# Notebook: a computed minibinder against Bacteroidales HU-beta

The target is the DNA-binding protein HU-beta from Bacteroidales; the sequence shown may be one domain of it.

Target sequence: MNKTELTKQIAETLNIPHTESIRYFNALQEVLTSELEREGTIILQGFGTFTPWRQNERPGRNPQNGTPCVIRRRLSVKFKPGKYLLEAMNAKGQ

Starting binder, the first parent: GGGEEEELARELQRAWDEGMREAMPIPAPIMRELFRKQAEEAAEEGEEEEEGYLVVEPGSPDFQMLLAAALIALMHALRSPRAVLRRRAAAQ

Here is the predicted structure of the unmutated complex.
Amino acid sequence: MNKTELTKQIAETLNIPHTESIRYFNALQEVLTSELEREGTIILQGFGTFTPWRQNERPGRNPQNGTPCVIRRRLSVKFKPGKYLLEAMNAKGQ
Amino acid sequence: GGGEEEELARELQRAWDEGMREAMPIPAPIMRELFRKQAEEAAEEGEEEEEGYLVVEPGSPDFQMLLAAALIALMHALRSPRAVLRRRAAAQ
């Protein structure tokens, strides 16, 4: 599902114009990405927690020739669901 | 006084909590699919399944789905505290 399809579903779900859903989605993406890049943690109480996660540099191998190399540190995001989201995800739809 | 400010803070906290809890069935299907998808990918790669969290890269399709779920939860949850503030402003 691409960004256009996601923002259309957001607009339908929230009953707002598609242009507004795009604007809100872009703003949220900018805020979350900026905070995570500066090593901040984001907590949406009840929904979950976004934590920046960086893998340490470590030995690896070049897949073409098997020579040792260093796998560089890169940024990922760990998301841990909060209690209300966990309860809803574990509840079957019946 | 200070008592009214403390009561407002408690009322806002209760409204947020209720709003988030009531909102969660809406984004929950998106989040279930994300967790299912990552569990399948980990199993195919022979990795151990890690308990209770997602690892996503910023800008990835999975991150965009996570953002969509978060936005839905936020927009729904914020309706309750805003209604509290609107009622208190009207009462003055």
């Amino acid at each position: 599902m691409n960004k256009t399809e996601l923002t259309k579903q957001i607009a339908e779900t929230l009953n707002i114009p598609h242009t507004e859903s795009i604007r809100y989605f872009n703003a949220l993406q900018e805020v979350l990405t900026s905070e995570l890049e500066r090593e901040g943690t984001i907590i949406l109480q009840g929904f979950g927690t976004f934590t920046p996660w960086r893998q340490n540099e470590r030995p690896g191998r070049n897949p073409q020739n098997g020579t040792p190399c260093v796998i560089r540190r890169r940024l990922s995001v760990k998301f841990k669901p909060g209690k209300y989201l966990l309860e809803a995800m574990n509840a079957k739809g019946q | 006084g200070g008592g009214e400010e403390e009561e407002l803070a408690r009322e806002l906290q209760r409204a947020w909590d209720e709003g988030m809890r009531e909102a969660m069935p809406i984004p929950a299907p998106i989040m279930r699919e994300l967790f299912r998808k990552q569990a399948e990918e980990a199993a195919e790669e022979g990795e151990e399944e890690e308990e209770g969290y997602l690892v996503v890269e910023p800008g990835s399709p999975d991150f965009q789905m996570l953002l969509a779920a978060a936005l839905i939860a936020l927009m729904h949850a914020l309706r309750s505290p805003r209604a509290v503030l609107r009622r208190r402003a009207a009462a003055q």

Structures and outcomes alike are computed, not measured: every effect reported here rests on how a structure prediction model rates the modelled interface.

## Helix 1 and helix 2

The opening variant combines M20K, R32V, G52W and F63N. The short version for the set: likely much worse binding. In the parent, M20 on helix 1 packs against the target's F47 and Y84, and R32, further along that helix, hydrogen-bonds to the backbone of A88 and M89. G52 in the loop and F63 at the start of helix 2 only graze the target. The model settles on no reliable placement for the variant, so its new contacts can't be read. Putting a charged lysine where methionine meets two aromatic rings may contribute, but the four mutations are not separated. The parent stays.

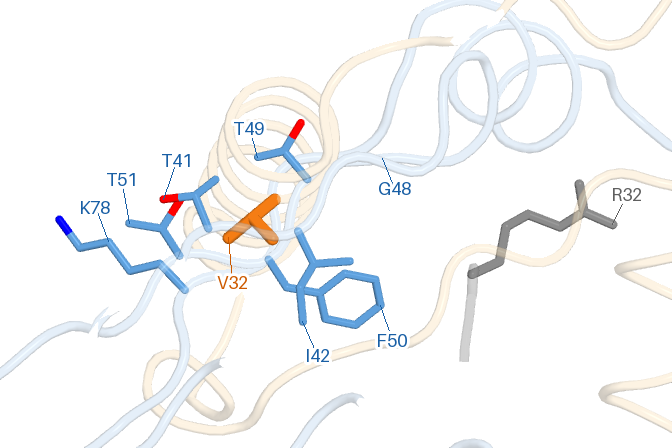
Close-up of R32V laid onto the earlier design's pose, with the old side chain gray, the new one orange and target residues including F50, T51 and K78 blue. Dashes in these pictures mark polar contacts in a single prediction; the description keeps to bonds found in a majority of the models.

The next variant carries L67G alone. Mutant L67G; predicted target binding roughly preserved. L67 sits on helix 2 and packs against the target's F25, L28, Q29 and L32. Glycine has no side chain, and only faint contact with L28, Q29 and L32 remains. Elsewhere in the binder, D17 now packs on target Y84 and F63 on Q29 and L32, which may offset the loss. The parent is unchanged.

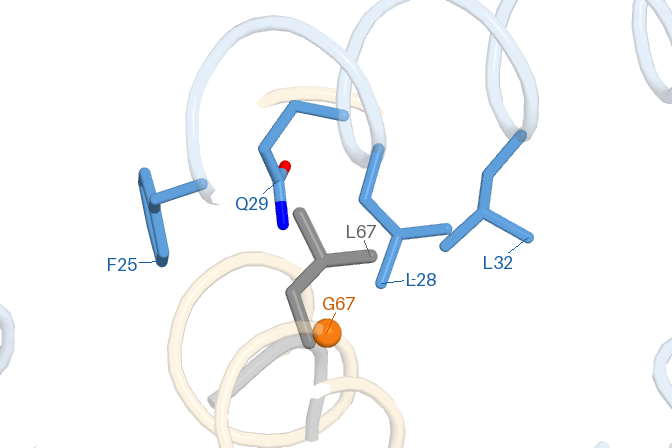
Close-up of L67G beside the target's F25, L28, Q29 and L32.

## The strand and its two ends

This variant joins D17N, V55T, P58I and F63Y. The set is predicted to show stronger binding than the parent. On helix 1, N17 packs on the target's Y84, which D17 only brushed. On the strand, T55 keeps V55's packing on W53. In the following loop, P58 packs on L75 and V77; I58 covers S76 as well and adds a backbone hydrogen bond with L75. On helix 2, Y63 packs on V77 and hydrogen-bonds to T33, where F63 made only slight contact. Tyrosine's hydroxyl, absent from phenylalanine, plausibly helps, though no single mutation can claim the gain. All four carry forward into the new parent.

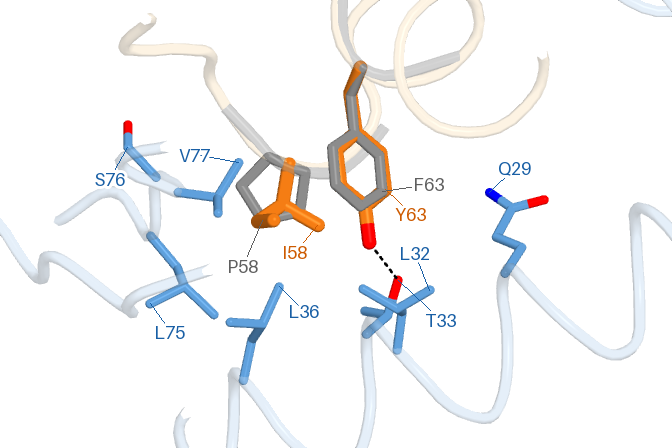
Close-up of P58I and F63Y near target residues including T33, L75, S76 and V77.

Next comes L74I, on helix 2. Our model estimates that L74I leaves binding about the same. L74 packs on the target's L44, and I74 does too. The two side chains are equally sized and equally greasy, which probably explains the small effect. The parent keeps L74.

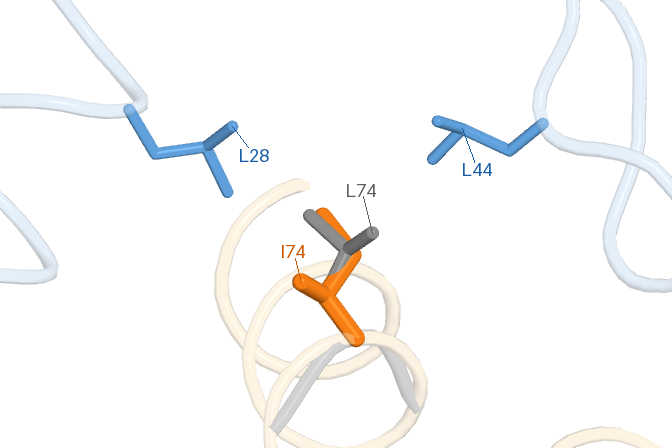
Close-up of L74I with the target's L28 and L44.

The following variant has N17D, I26V, L54R and I58L. Per the run, the combination appears to compromise predicted binding. D17 still packs on the target's Y84 and gains a hydrogen bond to it, while V26 grazes T13 just as I26 did. L58 keeps the backbone bond with L75 and spreads its packing to T33 and L36. On the strand, R54 retains the backbone hydrogen bonding with F79 but loses L54's packing on that ring. Swapping a hydrophobic side chain for a charged one there may be the cost, though the variant doesn't isolate it. None of the four is kept.

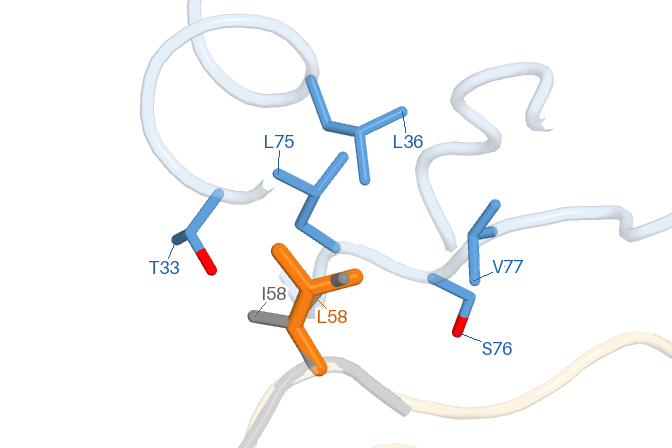
Close-up of I58L with the target's T33, L36, L75, S76 and V77.

## The F47 contact and the middle of helix 2

Here F35L, Y63F, L66Y and A73P come together. The short version for the four: likely much worse binding. On helix 1, F35 packs on the target's P81 and M89, while L35 reaches only M89. On helix 2, F63 gives up Y63's contacts with T33 and V77 and packs on L36 and F50 instead. Y66 still packs on F50 and F79, as L66 did. P73 hardly meets F47, which A73 packs against. Proline within a helix often disturbs it, a possible contributor that this bundle can't confirm. The parent stands.

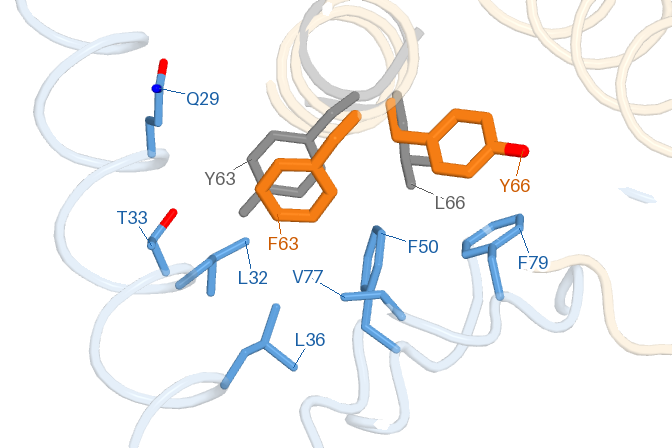
Close-up of Y63F and L66Y near target residues including T33, L36, F50 and F79.

P27V is the sole mutation in this variant. Mutant P27V; predicted target binding enhanced. P27 lies in helix 1 and packs on the target's F47, and V27 does the same, so the direct contact explains little. Its neighbors shift: M24 trades F47 for A88, I26 now packs on T13, and Y63 reaches L32, while L74 leaves L44. These small rearrangements may account for the gain. With only one change made, the improvement belongs to P27V, and V27 enters the parent.

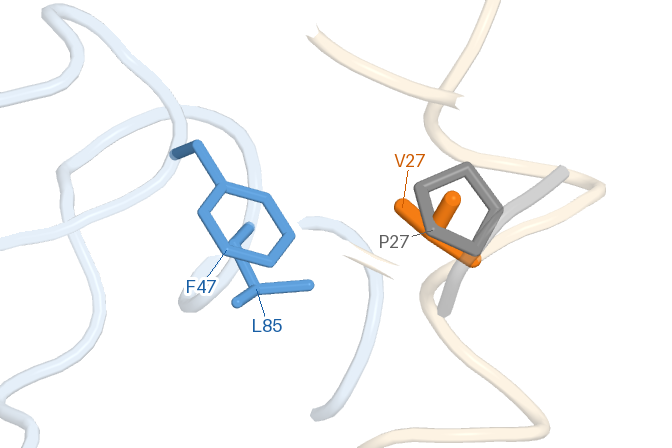
Close-up of P27V with the target's F47 and L85.

The variant that follows contains M31L, E50K, A70W and L71R. It is predicted to show much weaker binding than the parent. On helix 1, L31 loses M31's contact with the target's F47 but keeps F79, L85 and M89. In the loop, K50 no longer has E50's salt bridge with K78. On helix 2, W70 keeps F47 and adds L28, L32 and L44. L71 packs on I10, Y24, F25 and L28, of which R71 holds only F25. A charged arginine suits that largely hydrophobic patch poorly, a likely but unisolated contributor. The parent is retained.

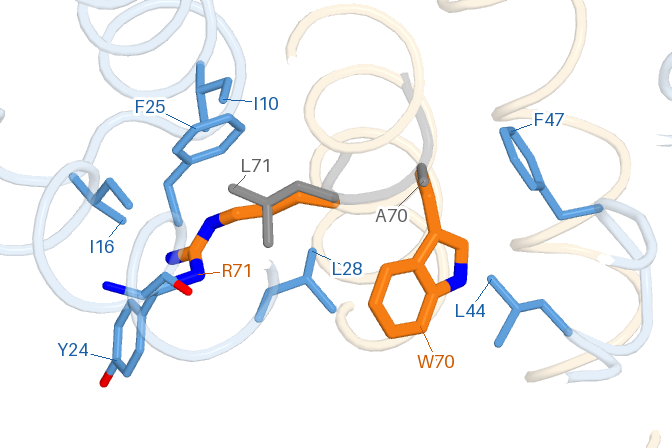
Close-up of L71R and A70W near target residues including I10, Y24, F25, L28 and F47.

Next, R21P, L54Y, L71H and H76F are tested as a set. Our model estimates that they greatly diminish binding. P21 on helix 1 still packs on the target's Y84, Y54 keeps both its packing on F79 and the backbone hydrogen bond, and H71 holds all four of L71's partners. F76, near the end of helix 2, even gains packing on L14. The listed contacts therefore don't explain the drop. A proline placed in helix 1 might disturb the binder's own fold, but that is only a guess. The parent remains.

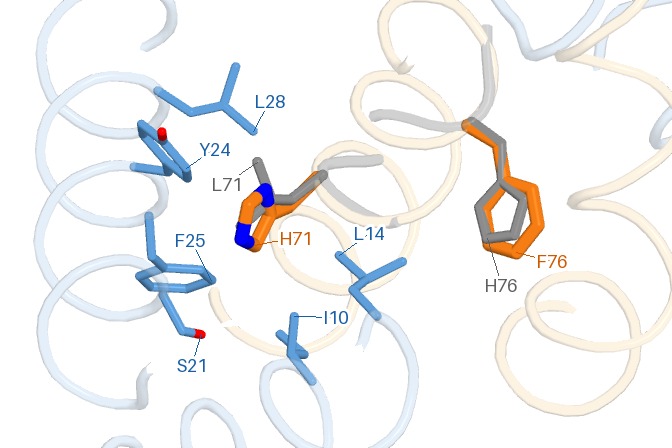
Close-up of L71H and H76F near target residues including I10, L14, Y24 and F25.

Another helix 2 set holds Y63W, M65F, A70G and L71I. Per the run, it appears to compromise predicted binding. W63 packs on the target's L32 and V77 like Y63 but lacks the hydrogen bond to T33. F65 still packs on L6, and I71 keeps I10, Y24, F25 and L28. G70 only skims F47, where A70 packs. Losing even alanine's small hydrophobic side chain may matter there, but the effect is shared among four mutations. All four are dropped.

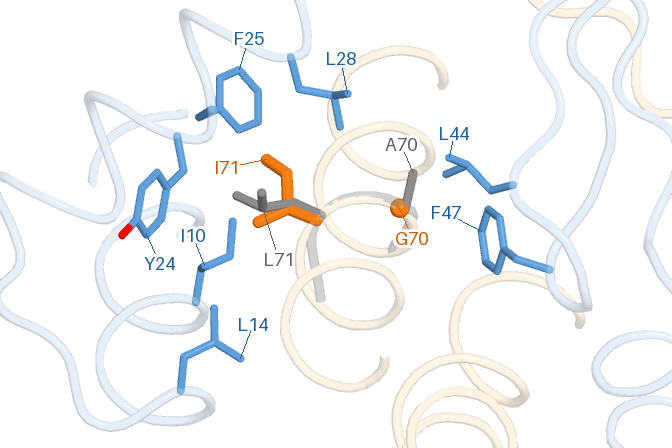
Close-up of L71I and A70G near target residues including I10, F25, L28 and F47.

## The L6, I10 and L14 side

This variant is M65R alone. The short version for M65R: likely little or no change in binding. M65, early in helix 2, packs on the target's L6, and R65 scarcely reaches it. Since a charged side chain replaces a hydrophobic one at little predicted cost, that contact probably carries little weight. M65 stays in the parent.

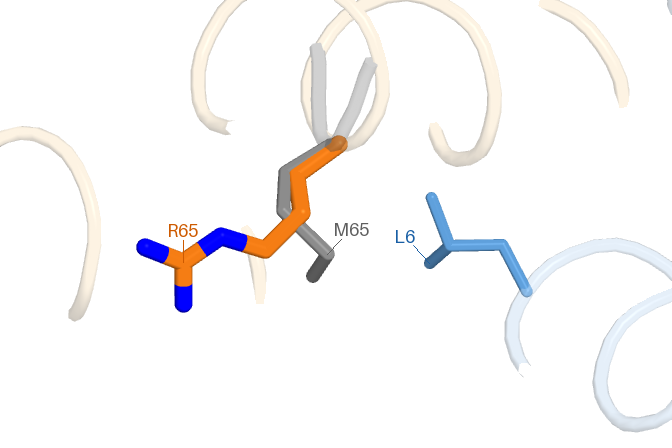
Close-up of M65R with the target's L6.

R21F, E50G, A68S and I72R form the next variant. Mutants R21F, E50G, A68S and I72R together; predicted target binding diminished. F21 packs on the target's Y84 as R21 did, and G50 loses the salt bridge with K78. On helix 2, A68 packs on L6 and I10, but S68 makes only light contact there. R72 keeps I72's packing on I10 and T13 and adds a hydrogen bond to Q9. Serine's added polarity may fit the hydrophobic L6 and I10 less well, though the variant doesn't test this separately. The parent is unchanged.

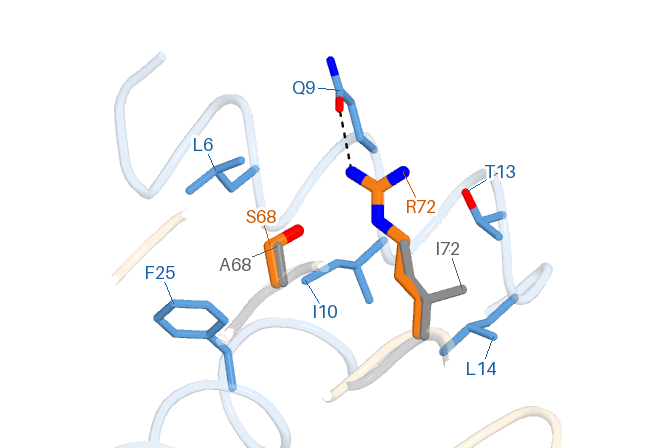
Close-up of I72R and A68S near target residues including L6, Q9, I10 and T13.

P81Q changes a single residue late in helix 2. The P81Q variant is predicted to show stronger binding than the parent. Neither P81 nor Q81 touches the target. The one recorded shift is at the binder's R79, which already hydrogen-bonds to the backbone of the target's L14 and now packs on L14 too. Those contacts hardly explain the gain; an effect on the helix itself is possible. Q81 joins the parent.

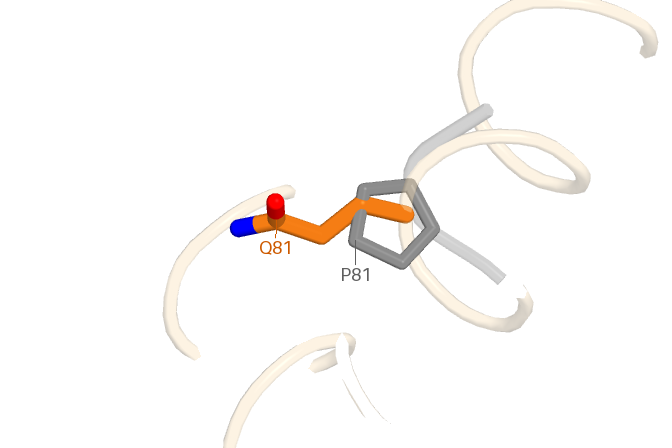
Close-up of P81Q, with no target residue close enough to be drawn.

## The charged positions and the Y24–F25 patch

R32E is tried by itself on helix 1. Our model estimates that R32E leaves binding about the same. R32 hydrogen-bonds to the backbone of the target's A88 and M89 and packs on M89 and K92. E32 keeps only the packing on M89. The charge is reversed and the hydrogen bonds vanish, yet little changes, so those bonds probably add little in this prediction. The parent keeps R32.

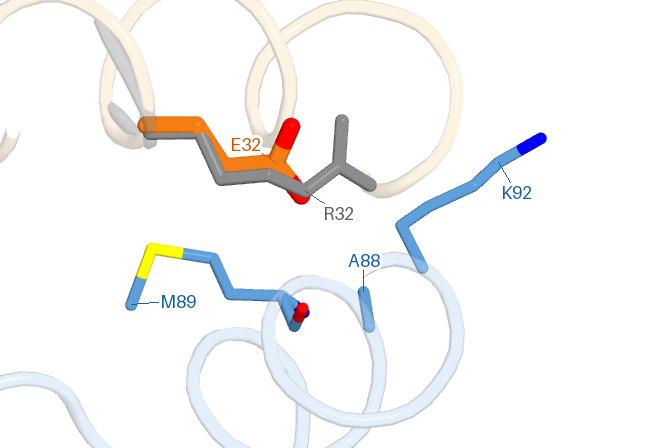
Close-up of R32E with the target's A88, M89 and K92.

The variant after it groups E50A, A70V, L71F and I72D. Per the run, the group appears to compromise predicted binding. A50 gives up the salt bridge with the target's K78. V70 packs on L28 and F50 in addition to F47, and F71 keeps all of L71's partners while adding S21. D72 packs on I10 where I72 packs on T13. More contact at 70 and 71 doesn't rescue the set. A charged aspartate against hydrophobic I10 may be unfavorable, but its share is unknown. The parent stands.

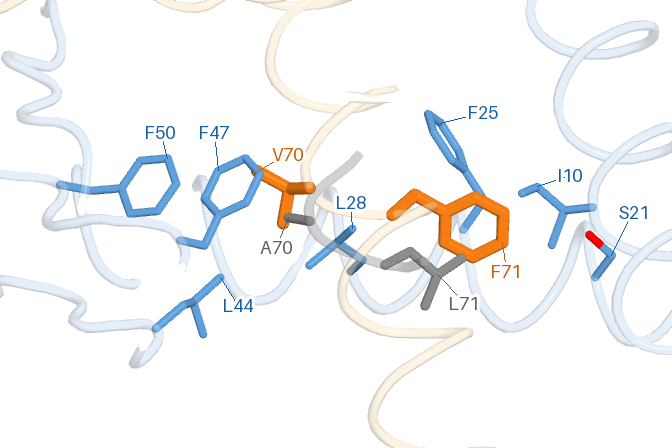
Close-up of L71F and A70V near target residues including I10, S21, F25, F47 and F50.

E50Q stands alone in this variant. The short version for E50Q: likely little or no change in binding. E50, in the loop before the strand, forms a salt bridge with the target's K78; neutral Q50 cannot, and it makes no steady contact. The ion pair therefore seems to contribute little by itself. The parent keeps E50.

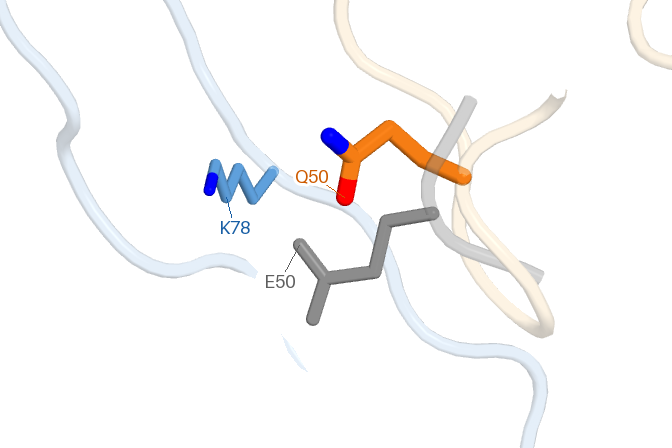
Close-up of E50Q with the target's K78.

## The complete interface

The best design is the parent that includes P81Q. It carries D17N, P27V, V55T, P58I, F63Y and P81Q, and is predicted to bind far better than the starting design.

Final binder: GGGEEEELARELQRAWNEGMREAMPIVAPIMRELFRKQAEEAAEEGEEEEEGYLTVEIGSPDYQMLLAAALIALMHALRSQRAVLRRRAAAQ

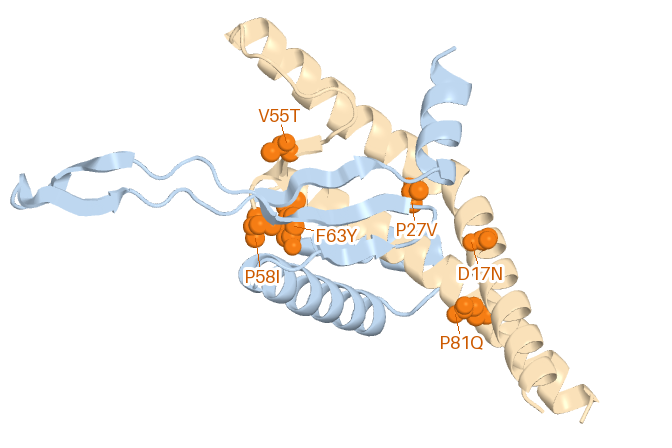
The whole final complex, with the target pale blue, the binder pale orange and side chains that differ from the start shown as orange spheres.

## What this target wants from a binder

The predictions favor a mostly hydrophobic binder surface. On helix 2, L71 covers the target's I10, Y24, F25 and L28, and every variant that replaces it (R, H, I or F) fares worse, though always alongside other mutations. Small A70 against F47 shows the same pattern: W, G and V all appear in weaker sets. L67 and L74 are more forgiving, tolerating glycine and isoleucine respectively when changed alone.

On helix 1, M20, M24 and M31 supply flexible hydrophobic contacts to F47, F79, Y84, L85 and M89. V27 is the clearest preference there, because P27V was tested alone. Q81 is equally well isolated, but its benefit lacks a contact-based explanation.

Along the strand and its flanks, the predictions favor hydrophobic L54 on F79, I58 over L75 to V77, and Y63 pairing packing with a hydrogen bond to T33. The evidence for these three comes only from combined mutations.

Charge matters less than it might seem: R32E, E50Q and M65R each change little. It looks riskier within the hydrophobic patches, as at 54 or 71, and proline inside either helix is best treated with caution, since R21P and A73P both occur in much weaker sets.